# An antibody Fv against translation initiation factor 5A

The starting design is an antibody Fv whose heavy chain (HC) and light chain (LC) sit across several strands and adjoining loops of translation initiation factor 5A. All structures here are predicted, and the binding outcomes are computed from them, not measured.

Target: MTGPMPIKDLKPGSYVMVDNEPCKVLSITKSKPGKHGSAKAKVETMGLFDNKKRMIMKPASATVVVPLIEKKKAQVLSTSGDIAQLMDMEDYSTFEAKVPGEMKSSVQPGNEISYWKIGDRILLRE

Starting design: VH: EVQLVESGGGLVQPGGSLRLSCAASGFTSSNFNLHWVRQAPGKGLEWVAYIRTSDGKIYYADSVKGRFTISADTSKNTAYLQMNSLRAEDTAVYYCARIDFEYDSSSGTYILVAYWGQGTLVTVSS VL: DIQMTQSPSSLSASVGDRVTITCRASQSIRDALAWYQQKPGKAPKLLIYSASYLASGVPSRFSGSRSGTDFTLTISSLQPEDFATYYCQQNRGGRKTFGQGTKVEIK

A model of the two together, with the target as the first chain:
């Protein structure tokens, strides 16, 4: 579910869309602009797919978009190099995903693994 | 070798309760994906409920939601269907079906296989 | 709620015939469709999952395909053991829904 959320409800570990990229909130700081300005929120984030930092600078009263994250399970059917063929455990659809180096020992044929679906994109999880 | 056996069916009055069991033997995996599917006499198949034991995911058909509860005991390789507030339209043969994966040497990958029990008859009649 | 409309409700065929059964979903279910075979007095048997993949142990004369929300089960050359009732099932929406069934009878 993507939808508006008050920026004040974000906390470290929350998820937010930045420039159409799903990101994890690392930190939130507020600043007090001059005596007539409203408070600003500075939100430091890390991209879930690209590991790049992104910043949100908005009034504290503003809203942000929260990504819809579907948390799912898949069976590993086969692997070739750093690519795995997987099958979703609910609808039995198949898909391929690149296996992060740190997950290579857990993403093996015959194992069940977790993954997140965010739009059309797949993020393998432990 | 591999076997699923349903039990607990019988005759019950409207408003009554029954508990069905689906006992598995010959499986190597302690986690499982299991469906309950029913078939009224002379009618087609109706899916009832689903459980995935690896993370506890559960779904129900609208016709039974709030009245039926699916559960599992992985240490006993057994799933259950608690049926409360039974109605005449719940009269059916109840099947359990377990989804698994087998290595297929001809394709070199794991492929989906489904195992079914023999069914147990539930009759709801005054 | 996703409805599955299966057709025909019954058909008669001879051994060796090519048989085609269809299901239409009331909304998009992508490839989340399975086909089952059931013989009288027996539990159903899974034939096809994810619209087109054969389940373990299923003969290659069975195939499945998708065009939009229309799904087809084909038996390329009907065998005596294929006289049964066939059901489609969608898996897309959390609530799994069967079609009404198609009875395949000997001519």
């Amino acid at each position: 579910m993507t939808g508006p959320m008050p920026i004040k409800d974000l906390k470290p570990g929350s998820y937010v869309m930045v420039d159409n990229e799903p990101c994890k909130v690392l930190s939130i700081t507020k600043s007090k602009p001059g005596k007539h300005g409203s408070a600003k929120a500075k939100v430091e984030t890390m991209g879930l797919f690209d590991n790049k930092k992104r910043m949100i600078m908005k009034p504290a009263s503003a809203t942000v978009v929260v990504p819809l994250i579907e948390k799912k399970k898949a069976q590993v059917l086969s692997t070739s190099g750093d690519i795995a063929q997987l099958m979703d455990m609910e609808d039995y659809s198949t898909f391929e995903a690149k296996v992060p180096g740190e997950m290579k020992s857990s993403v093996q044929p015959g194992n069940e693994i977790s993954y997140w679906k965010i739009g059309d994109r797949i993020l393998l999880r432990e | 070798e591999v076997q699923l056996v349903e039990s607990g069916g019988g005759l019950v009055q409207p408003g009554g309760s029954l508990r069905l069991s689906c006992a598995a033997s010959g499986f190597t995996s302690s986690n499982f994906n299991l469906h309950w599917v029913r078939q009224a006499p002379g009618k087609g198949l109706e899916w009832v409920a689903y459980i995935r034991t690896s993370d506890g995911k559960i779904y129900y058909a609208d016709s039974v939601k709030g009245r039926f509860t699916i559960s599992a005991d992985t240490s006993k390789n057994t799933a259950y269907l608690q049926m409360n507030s039974l109605r005449a339209e719940d009269t059916a043969v109840y099947y359990c079906a377990r989804i698994d994966f087998e290595y297929d040497s001809s394709s070199g990958t794991y492929i989906l296989v489904a195992y079914w029990g023999q069914g147990t008859l539930v009759t709801v009649s005054s | 709620d996703i409805q599955m409309t299966q057709s025909p409700s019954s058909l008669s065929a001879s051994v060796g015939d090519r048989v085609t059964i269809t299901c239409r979903a009331s909304q998009s279910i992508r490839d989340a469709l399975a086909w089952y075979q059931q013989k009288p007095g027996k539990a159903p048997k899974l034939l096809i999952y994810s619209a087109s993949y054969l389940a373990s142990g299923v003969p290659s004369r069975f195939s499945g395909s998708r065009s939009g929300t229309d799904f087809t089960l084909t038996i390329s050359s009907l065998q005596p053991e294929d006289f049964a009732t066939y059901y489609c099932q969608q898996n897309r929406g959390g609530r799994k829904t069967f079609g009404q069934g198609t009875k395949v009878e000997i001519k």

Numbering is sequential along each chain, and binder residues are marked HC or LC. HC CDR3 covers a largely hydrophobic target patch of L77, M87, M89 and Y92. HC CDR2 meets the charged target residues K73, E90 and E112, while the LC lies along target D91 to T94. Each variant is compared with its parent sequence, the best design so far.

## The hydrophobic patch and its borders

HC N33 grazes target M89, while HC Y110 makes a backbone hydrogen bond with target L77 and rests against L77, P109 and G110. Following HC N33E and HC Y110W, how does binding compare with the parent? It is predicted to be worse. No reliable pose emerges; a charge beside methionine or the larger ring may be responsible.

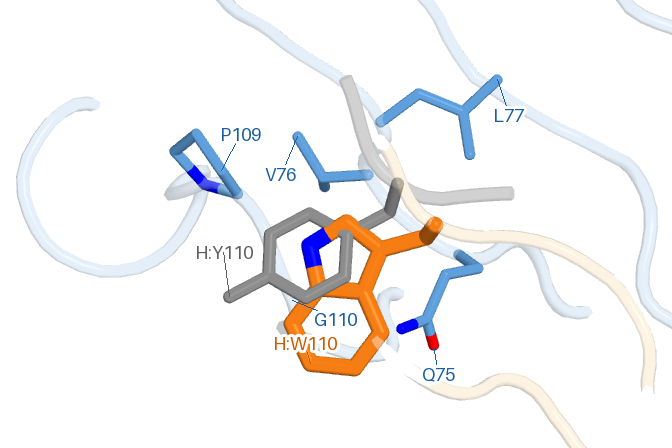
HC Y110W near target L77, P109 and G110, with the old side chain gray, the new one orange and target residues blue. Dashes in these pictures mark polar contacts in a single prediction; the text follows the consensus of the predictions, so the two can differ.

LC A32 lies against target D91, and LC K96 just reaches target E90. After LC A32V and LC K96L, does predicted binding go down? Yes, it does. The binder's placement becomes uncertain, and added hydrophobic groups with one less positive charge plausibly suit this acidic loop poorly.

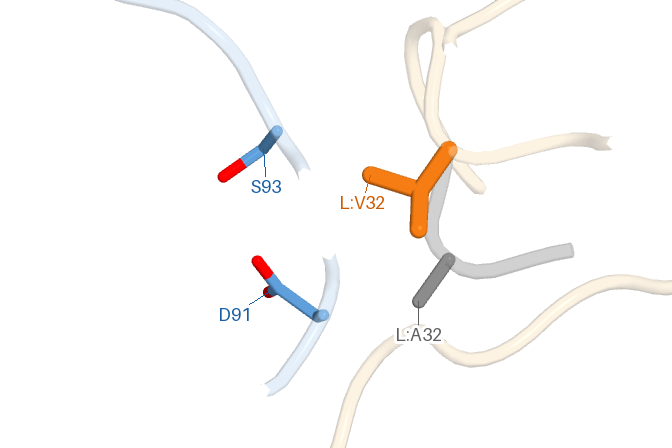
LC A32V beside target D91 and S93.

HC L112 leans on target Y92, and LC Y53 hydrogen-bonds to target T94. Should HC L112V with LC Y53S be considered a gain-of-binding variant? No, predicted binding falls sharply. There is no dependable pose, but both shorter side chains may fall short of their partners.

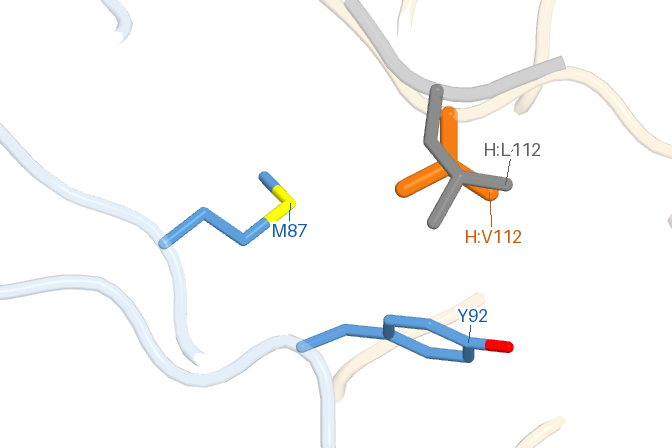
HC L112V beside target M87 and Y92.

## The target's strands

HC D55 contacts target K73, and HC T109 contacts target S78. How is binding affected by HC D55Y and HC T109H? Very negatively, in the prediction. The geometry is unresolved, though losing an acid near lysine or crowding the strands with rings could be costly.

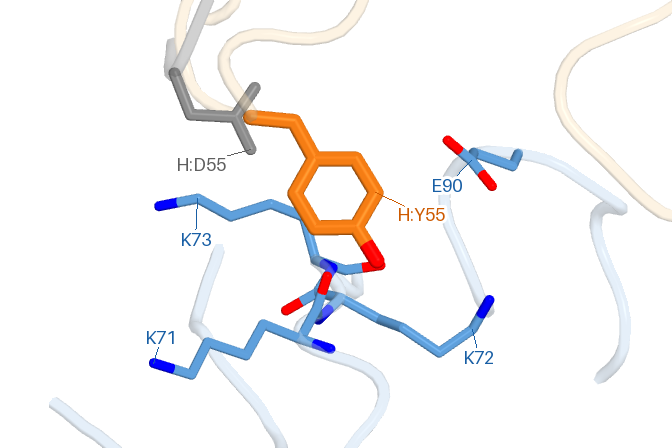
HC D55Y, overlaid on the parent's pose, near target K71, K72, K73 and E90.

HC S54 hydrogen-bonds to target E112, and HC L112 meets target Y92. Do HC S54M and HC L112F reduce binding? Yes, the predicted reduction is large. No convincing pose remains. Methionine cannot replace serine's hydrogen bond, and a rigid phenyl ring may not fit leucine's space.

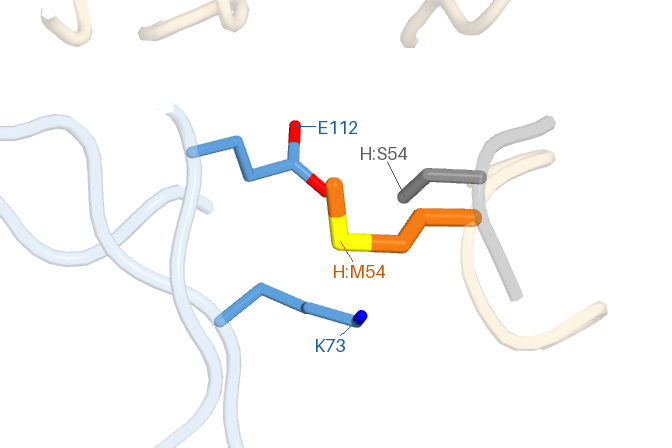
HC S54M, overlaid on the parent's pose, near target K73 and E112.

HC F101 nestles among target Q75, L77, M87 and M89, while HC G108 brushes target S78. Is binding diminished in the variant with HC F101W and HC G108E? Yes, predicted binding is greatly diminished. With no trustworthy pose, the cause is a guess: tryptophan may overfill the site, or the loop may need glycine's flexibility.

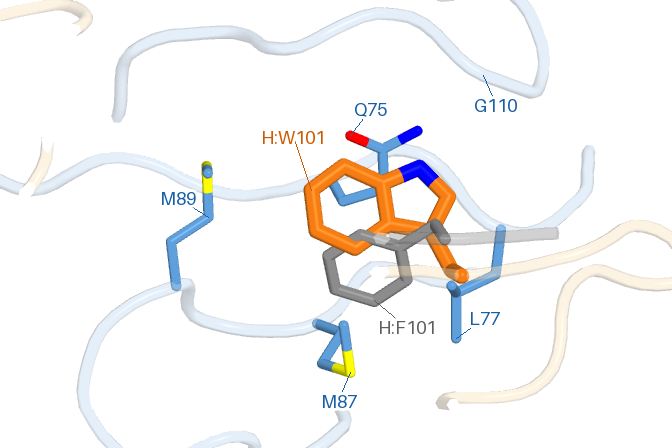
HC F101W among target Q75, L77, M87 and M89.

## In and behind the loops facing target Y92

Neither HC A114 nor LC L33 touches the target consistently. Following HC A114V and LC L33F, how does binding compare with the parent? It is predicted to be better, and both mutations join the parent sequence. Neither new residue makes a lasting target contact, so contacts do not explain the gain. The larger side chains may support the loops from behind.

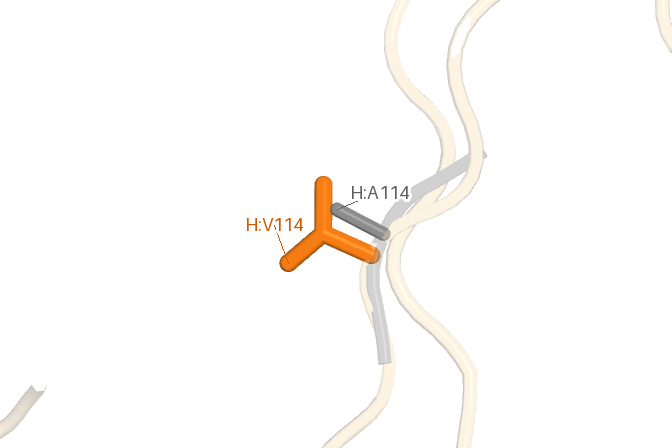
HC A114V, with no target residue close enough to draw.

In this parent, HC L112 touches target M87 and Y92, and LC A32 touches target D91. After HC L112M and LC A32Q, does predicted binding go down? Yes, it drops. Methionine keeps both partners, glutamine adds target S93, and HC N33 settles against target M89. These contacts leave the loss unexplained, although ordering two more flexible side chains may carry a cost.

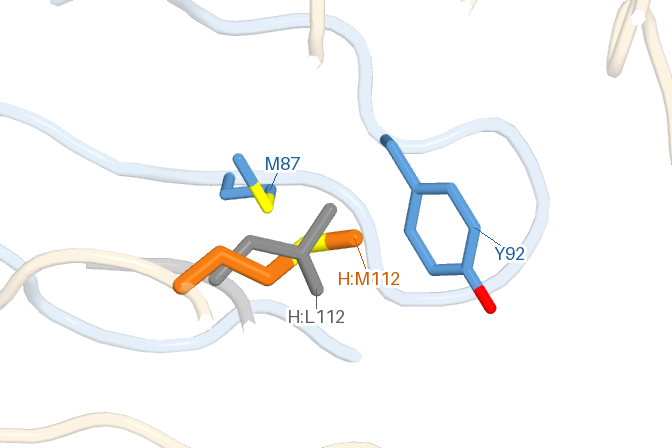
HC L112M beside target M87 and Y92.

HC I99 rests on target Y92, while LC Y53 now only skims target T94. Do HC I99Y and LC Y53F make a gain-of-binding variant? No, the predicted effect is about neutral, and the parent stays. Both contacts persist, suggesting that HC 99 has room for a ring and that the LC Y53 hydroxyl adds little in this parent.

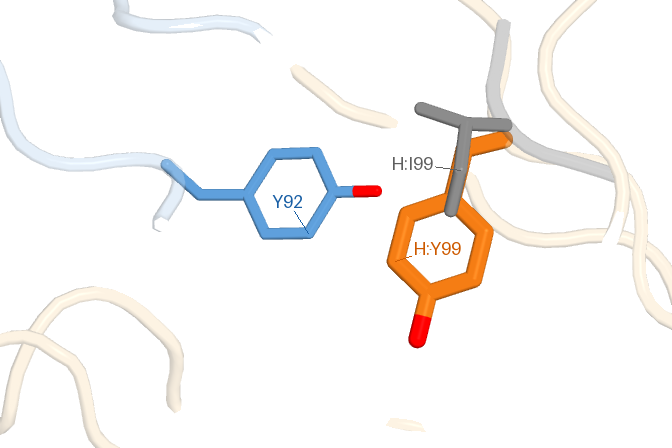
HC I99Y beside target Y92.

HC N33 lightly touches target M89 and E112, and HC I99 lies on target Y92. How is binding affected by HC N33R and HC I99R? Very negatively, by prediction. The binder finds no clear pose, perhaps because two long, charged side chains are hard to bury against the hydrophobic patch.

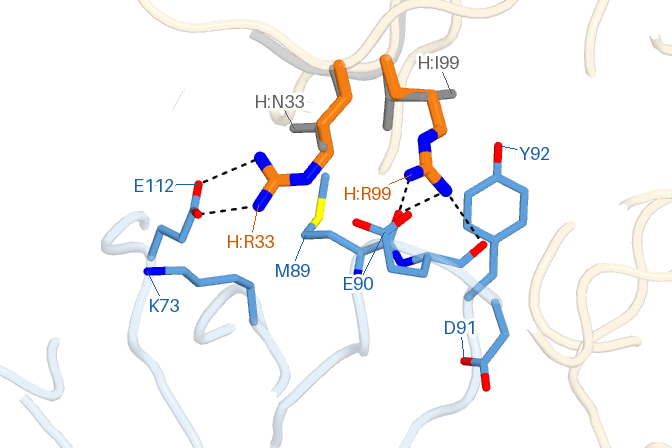
HC I99R and HC N33R near target M89, E90, Y92 and E112.

HC N33 again grazes target M89 and E112, and LC S50 hydrogen-bonds to the backbone of target Y92. Do HC N33I and LC S50Y reduce binding? No, predicted binding roughly holds, and the parent is kept. Isoleucine packs against target M89, while tyrosine trades the hydrogen bond for contact with target Y92 and S93. Gains and losses may cancel.

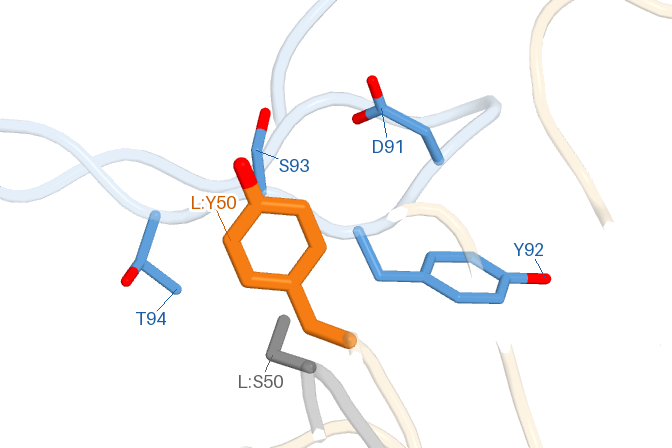
LC S50Y beside target D91, Y92, S93 and T94.

## Around the target's M89 to D91 loop

HC F32 has no regular target contact, and LC R92 just reaches target D91. Is binding diminished in the variant with HC F32Y and LC R92K? No, predicted binding is enhanced, and both mutations are carried forward. Their own contacts are unchanged, but HC N33 gains hydrogen bonds to target Y92 and the M89 backbone, and LC N91 now meets target Y92. The benefit may come indirectly, from a shift in the loops.

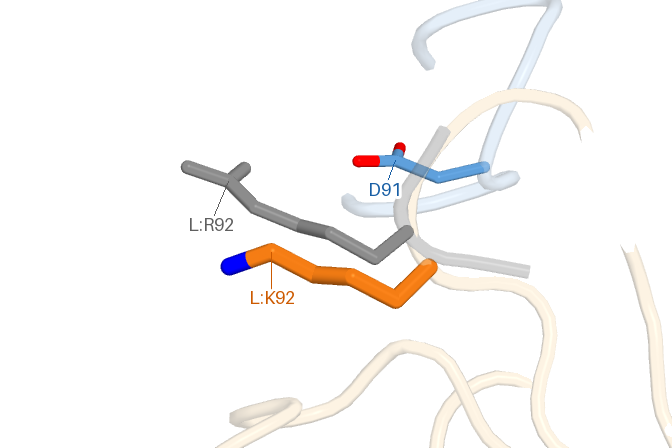
LC R92K beside target D91.

HC N33 now holds those two hydrogen bonds, and HC R52 lies along target K73. Following HC N33I and HC R52F, how does binding compare with the parent? It is predicted to be better, and this becomes the parent sequence. Isoleucine covers target M89 and Y92, and phenylalanine contacts target K73, M89 and E112. HC K57 gains a salt bridge to target E90, LC S50 shifts from target Y92 to S93 and T94, and HC L112 and LC N91 lose their packing against target Y92. Enclosing the methionine and removing a positive charge beside lysine may both help, but neither mutation is tested alone.

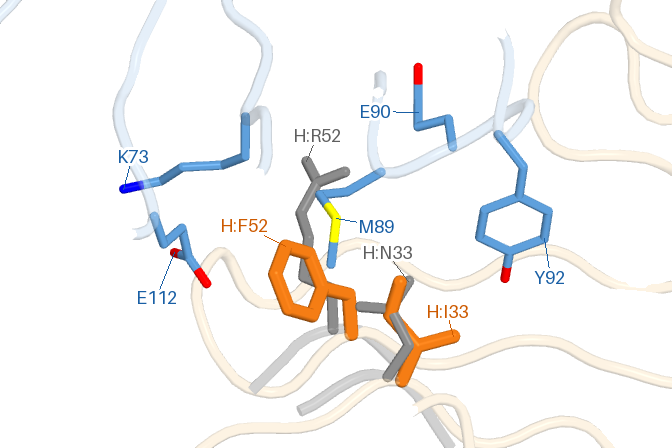
HC R52F and HC N33I near target K73, M89, Y92 and E112.

HC Y50 hydrogen-bonds to the backbone of target M89, and HC I99 still sits on target Y92. After HC Y50R and HC I99T, does predicted binding go down? Yes, it declines. Arginine loses the bond and only brushes target M89 and E90. Threonine contacts and hydrogen-bonds to target Y92, but HC H35 loses those same interactions, and HC F52 leaves target E112. New hydrogen bonds from LC S50 and LC G94 apparently do not compensate.

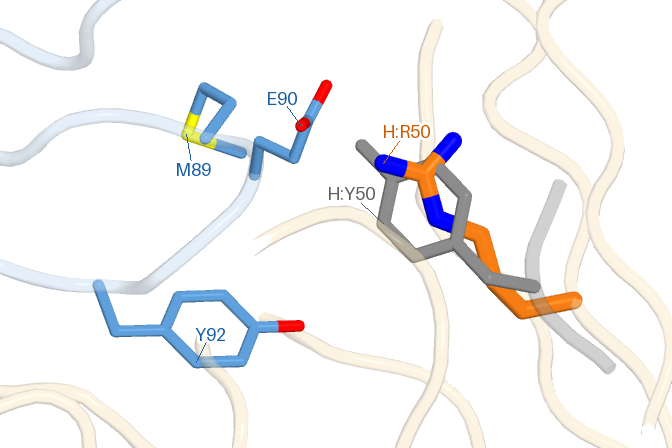
HC Y50R near target M89, E90 and Y92.

## The whole interface

The best design carries HC F32Y, N33I, R52F and A114V, with LC L33F and R92K. It is predicted to bind far better than the starting design, with moderate confidence in the modelled interface.

Final design: VH: EVQLVESGGGLVQPGGSLRLSCAASGFTSSNYILHWVRQAPGKGLEWVAYIFTSDGKIYYADSVKGRFTISADTSKNTAYLQMNSLRAEDTAVYYCARIDFEYDSSSGTYILVVYWGQGTLVTVSS VL: DIQMTQSPSSLSASVGDRVTITCRASQSIRDAFAWYQQKPGKAPKLLIYSASYLASGVPSRFSGSRSGTDFTLTISSLQPEDFATYYCQQNKGGRKTFGQGTKVEIK

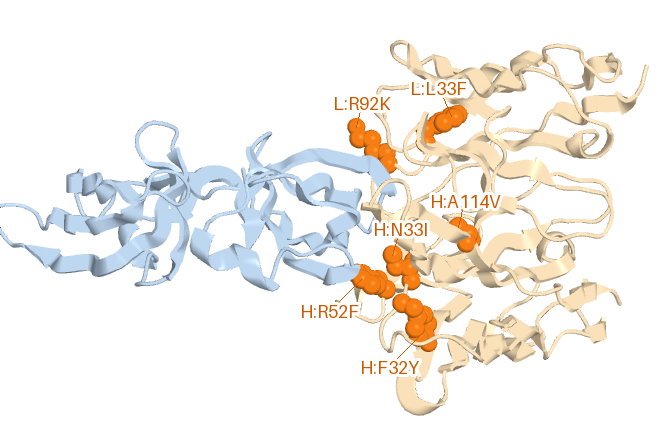
The final complex, with the target pale blue, the binder pale orange and side chains that differ from the start as orange spheres.

Because mutations come in pairs, preferences at single positions are inferences. The predictions favor hydrophobic cover for target L77, M87, M89 and Y92, supplied by HC I33, F52, I99, F101, Y110 and L112. Around it, they favor hydrogen-bonding side chains at HC H35, Y50, S54 and Y59 and at LC S50 and Y53, plus a positive HC K57 facing target E90. Conservative changes behind the contacts also appear in improved variants.

The predictions disfavor charge at HC 33, arginine or threonine at HC 99, enlarging LC A32 and replacing HC L112. They also argue against tryptophan at HC 101 or 110, and against bulky replacements for the small polar residues HC S54, D55 and T109.